# Minibinder mutants against a DUF5675 family protein

The target is a DUF5675 family protein from an unclassified Hymenobacter.

Target sequence: MSNLLSVRRAPSAADWTLSRLFVRDKDYCAGVEDEARAPGKEVYGETCVPLGIYPLGLRPSPNFSKYFWTKDGVNLISREEYLQLPSATKVHYKPHDLIWVKGPLEKRLILLHWGNTDDDTDGCYVVGEKHGQVYGQMGVLNSRRQYVKLYKEIIQAVRAGGQFIEYRNA

Starting binder sequence: MSKEEKEDEKEAEHLEVEVYQILKENIKDPELVERIFSEVKAADSEEAIEAVMELISQYLPEEDQMIVKDYLLLNRRLRQ

All structures and binding outcomes described here are computed predictions, not measurements.

## 1. D70E

The starting binder is the first template. Its D70, in helix 4, hydrogen-bonds to target S78, rests against E80 near the similarly charged E81, and forms a salt bridge with R144. What does lengthening it to glutamate do?

The mutant is predicted to bind worse and is set aside. E70 keeps the salt bridge and still touches S78 and E80, but the hydrogen bond is gone. Aspartate's shorter reach probably suits both partners at once.

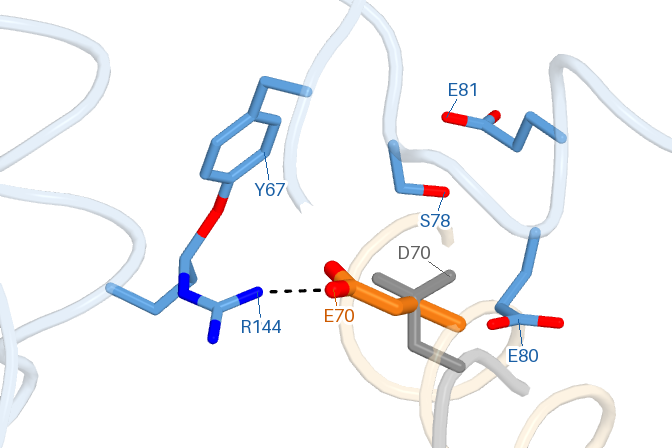
D70E beside target Y67, S78, E80, E81 and R144, with the old side chain gray, the new one orange and target residues blue. These views use one predicted model apiece and draw its polar contacts as dashes; the text counts only contacts that most of the models share.

## 2. H14N

Binder H14, in helix 1, lies against target D120 and hydrogen-bonds to it. How does asparagine compare?

Predicted binding is about the same, so the template stays. N14 leaves D120 and settles against target N116, perhaps trading one modest contact for another.

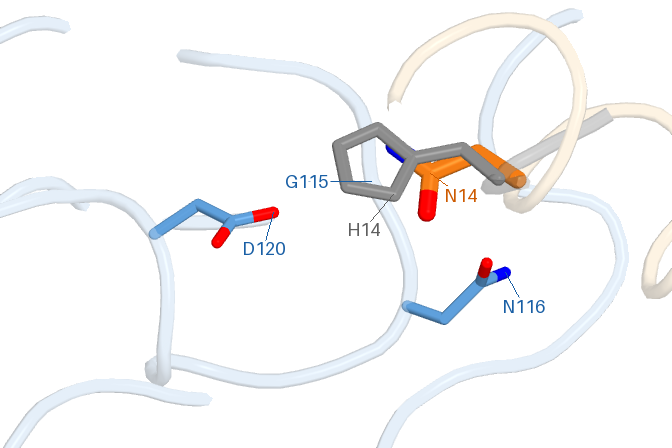
H14N with target G115, N116 and D120.

## 3. E18G+L73Y

In helix 1, binder E18 lies along target N142, S143 and R144, hydrogen-bonding to the backbone of the last two. L73, in helix 4, touches target E80 and Q84. What follows from glycine and tyrosine here?

This pair is predicted to bind much worse and is dropped. G18 only grazes N142, Y73 retains just E80, and other helix 1 contacts shift. Losing the hydrogen bonds is a plausible cause, as is glycine's tendency to loosen helices, but the two mutations cannot be separated.

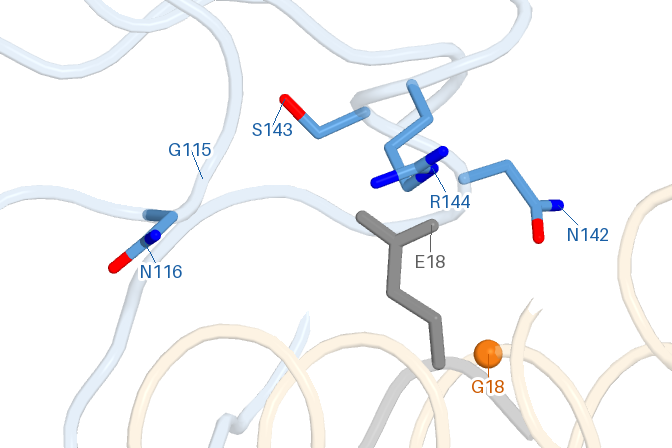
E18G with target G115, N116, N142, S143 and R144.

## 4. R77L

Binder R77, in helix 4, forms a salt bridge with target E80 while sitting near the positive R79. How does leucine fare?

The mutant is predicted to bind far worse, leaving the template unchanged. L77 merely brushes target L83, and binder D70 now lies close to the like charge of E80. The salt bridge apparently outweighs any repulsion from R79.

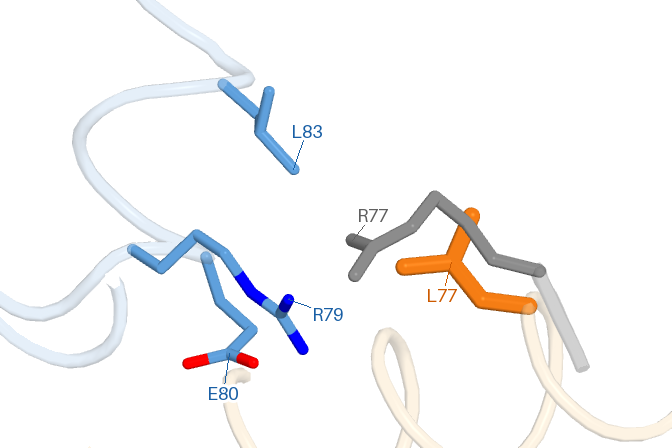
R77L with target R79, E80 and L83.

## 5. E4W+I67D

Binder E4, in helix 1, pairs with the charge of target K66, while I67, in helix 4, has no stable contact. What happens with tryptophan and aspartate?

The pair is predicted to bind worse and is not kept. W4 finds no lasting partner, and D67 scarcely reaches target R144 and R145. Binder E7 also loses its salt bridge to K66, so weaker pairing with that lysine may contribute, though either mutation could be responsible.

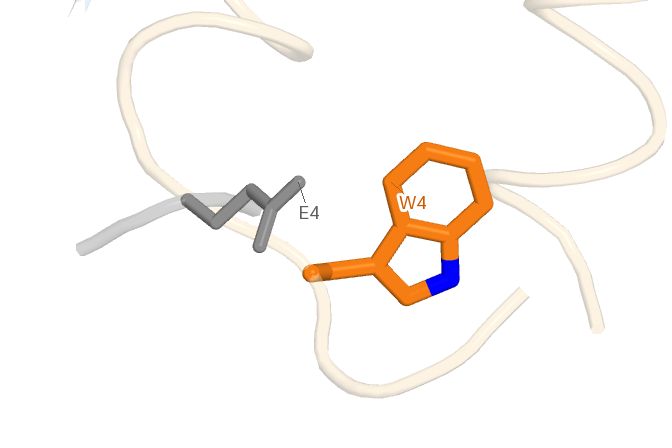
E4W with the old binder laid onto the new pose and no target residue close enough to draw.

## 6. V17T+R77M

Binder V17, in helix 1, nestles against target N116, V134 and Y135, and R77 pairs with target E80. What do threonine and methionine bring?

Predicted binding is much worse, and the mutant is discarded. No reliable pose emerges, so new contacts cannot be read. Methionine lacks arginine's charge, echoing R77L, but threonine's share is unknown.

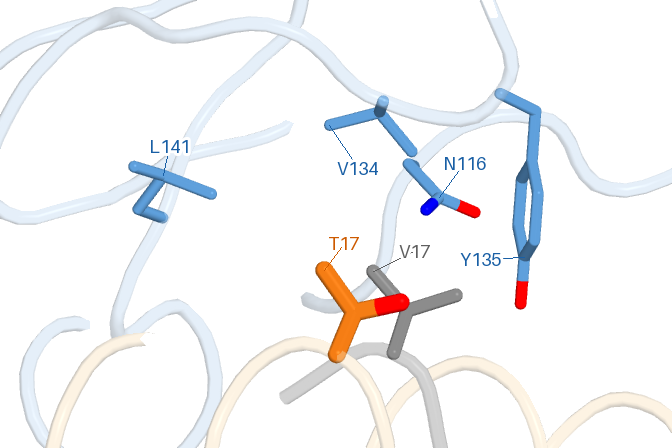
V17T with target N116, V134, Y135 and L141.

## 7. D70E+R77K

Binder D70 bonds to target S78 and R144, and R77 to target E80. Both mutations preserve charge, so how does the mutant compare?

It is predicted to bind far worse and is set aside. E70 again loses the S78 hydrogen bond, and K77 makes no persistent contact. Since D70E alone costs less, lysine probably adds to the loss, lacking arginine's reach and broad hydrogen-bonding tip.

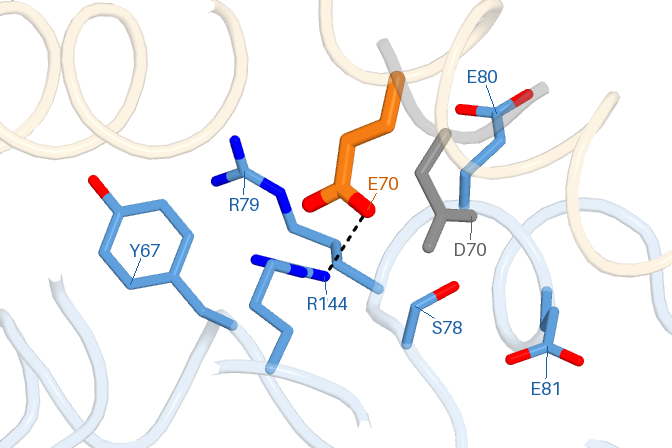
D70E with target Y67, S78, R79, E80, E81 and R144.

## 8. D8E+E11Y

In helix 1, binder D8 hydrogen-bonds to target Y67 and pairs with R79. E11 touches target Y67 and W114, hydrogen-bonds to W114 and forms a salt bridge with R144. What is the effect of glutamate and tyrosine?

The mutant is predicted to bind much worse, so the template stands. E8 pairs with target K66 and R79 but gives up the Y67 hydrogen bonds. Y11 lies against Y67 and R79 and hydrogen-bonds to R144, losing W114 and the salt bridge. The original acids seem to fit this polar network better, though neither is tested alone.

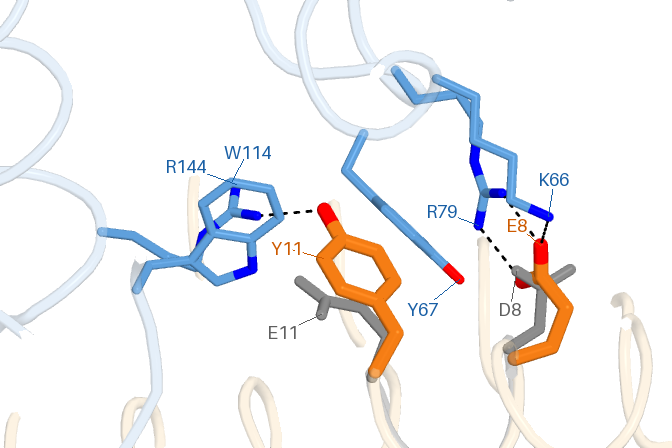
D8E+E11Y with target K66, Y67, R79, W114 and R144.

## 9. V17S

Binder V17 sits against target N116, V134 and Y135. What does a small, polar serine do there?

This mutant is predicted to bind worse and is not carried forward. S17 keeps only a faint contact with V134. Valine's branched, nonpolar side chain likely covers this partly hydrophobic patch more fully.

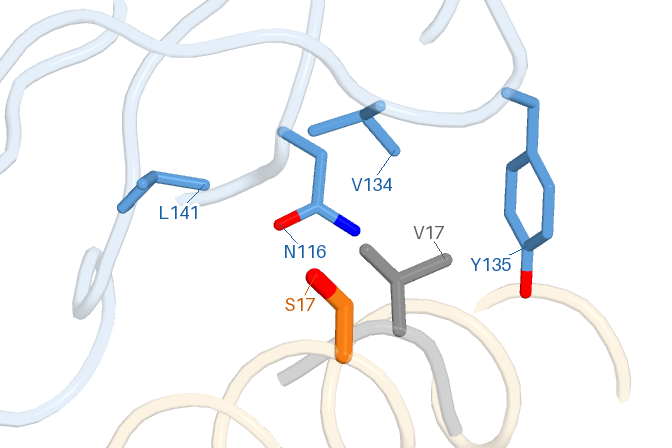
V17S with target N116, V134, Y135 and L141.

## 10. E63A+D64W

In helix 4, binder E63 lightly touches target R145 and K149, and D64 forms a salt bridge with R145. How do alanine and tryptophan fare?

They are predicted to bind far worse and are dropped. The pose is too uncertain to assign contacts. Removing two acids beside a positive patch may be the cause, or tryptophan's bulk may interfere.

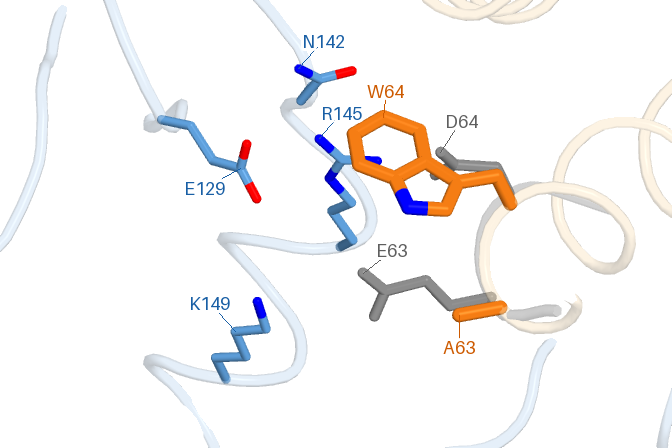
E63A+D64W laid onto the earlier design's pose, with target E129, N142, R145 and K149.

## 11. E18D

Binder E18 runs along target N142 to R144 and hydrogen-bonds to the backbone of S143 and R144. What comes of shortening it by one carbon?

The mutant is predicted to bind better and becomes the template. D18 keeps both backbone bonds and adds hydrogen bonds to the backbone of target N142 and to N116. The shorter side chain appears to place its carboxylate among more hydrogen-bond donors.

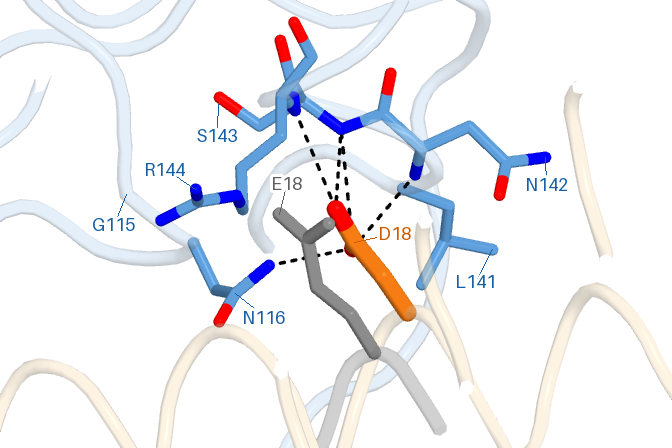
E18D with target G115, N116, L141, N142, S143 and R144.

## 12. E13R+H14N

In helix 1 of the new template, E13 skims target N116 and Y135, while H14 touches target G115 and hydrogen-bonds to D120. What do arginine and asparagine do together?

The pair is predicted to bind better, and both mutations join E18D in the template. R13 still only skims the same residues, N14 rests against G115 and N116, and binder E7 loses contact with target N63 and K66. These contacts do not explain the gain. H14N alone made little difference earlier, which hints at R13, but the intervening E18D could also matter.

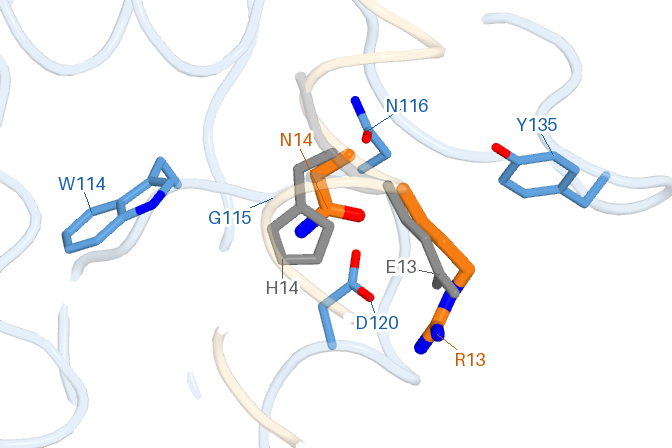
E13R+H14N with target W114, G115, N116, D120 and Y135.

## 13. E4A+D64Q

Binder E4 now leans on target F64, and binder D64 still pairs with target R145. What happens when both become neutral?

The mutant is predicted to bind much worse and is not adopted. A4 has no steady partner, and Q64 touches R145 without a salt bridge. Binder E7 and D8 also lose backbone hydrogen bonds with target Y67. Either mutation, or both, may loosen the interface.

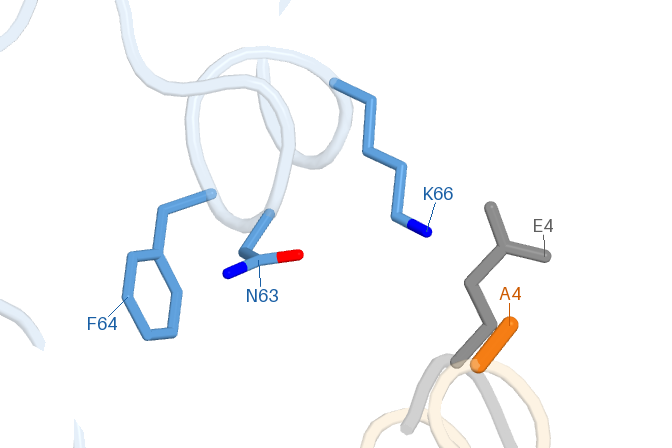
E4A with target N63, F64 and K66.

## 14. N14D

Binder N14 lies against target G115 and N116. How does aspartate, similar in shape but charged, compare?

It is predicted to bind worse, so N14 stays. D14 touches the same residues, but binder E7 loses its backbone hydrogen bond with target Y67, and binder I67 its contact with target R145. A negative charge near target D120 may be unfavorable, which would fit the tolerance for histidine and asparagine.

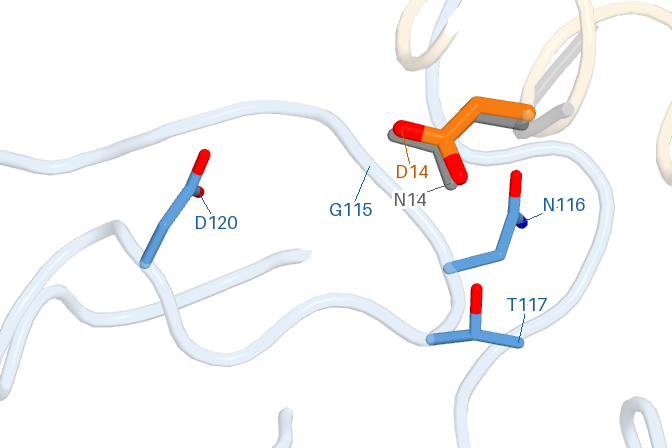
N14D with target G115, N116, T117 and D120.

## 15. E4R+R77Y

Binder E4 touches target F64, and R77 forms its salt bridge with target E80. What results from arginine and tyrosine?

The mutant is predicted to bind far worse and is set aside. R4 sits near the like charge of target K66, and Y77 holds no stable contact. Repulsion and the lost salt bridge could both contribute.

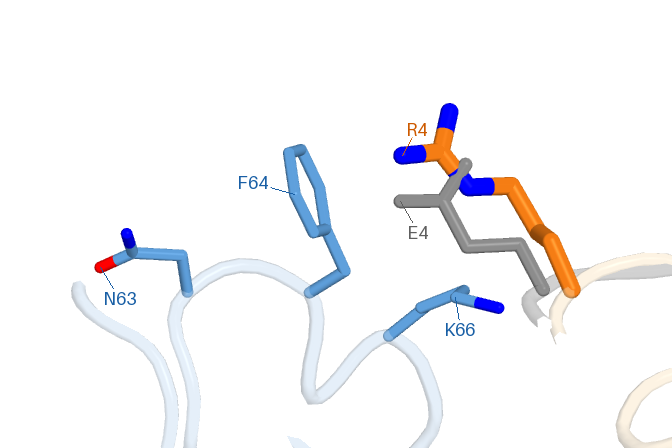
E4R with target N63, F64 and K66.

## What the target wants from a binder

The best design is mutant 12, carrying E13R+H14N+E18D. It is predicted to bind far better than the starting binder, with a confidently modelled interface.

Final binder sequence: MSKEEKEDEKEARNLEVDVYQILKENIKDPELVERIFSEVKAADSEEAIEAVMELISQYLPEEDQMIVKDYLLLNRRLRQ

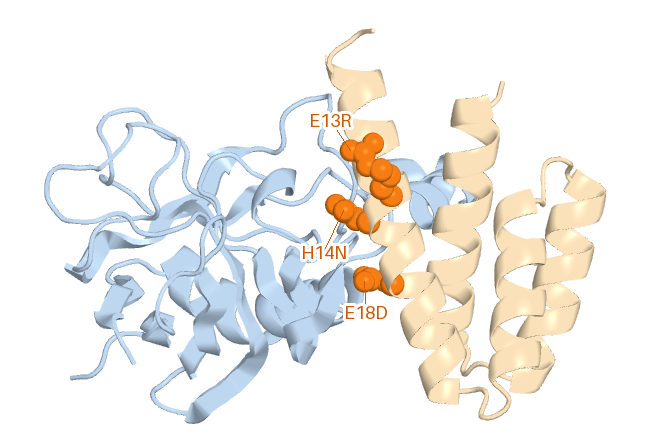
The whole final complex, with the target pale blue, the binder pale orange and side chains that differ from the start as orange spheres.

The predictions favor a largely polar interface carried by binder helices 1 and 4. Single mutations give the clearest guidance. Position 18 favors aspartate, hydrogen-bonded to target N116 and the backbone of N142 to R144. Position 17 favors nonpolar valine against target V134 and Y135, and position 14 asparagine or histidine. In helix 4, aspartate at 70 links target S78 and R144, and arginine at 77 reaches target E80.

Combined mutations suggest, less firmly, keeping the binder's acids at 4, 8, 11, 63 and 64, near target K66, R79, R144 and R145. Arginine at 13 belongs to the best design, though its role is unclear.

The predictions disfavor an acid at 14, serine at 17, glutamate at 70 and every tested replacement of R77. All mutants that introduce an aromatic side chain are also predicted to bind worse, though each carries a second mutation. Matching charge alone appears insufficient, because side-chain length also decides which hydrogen bonds can form.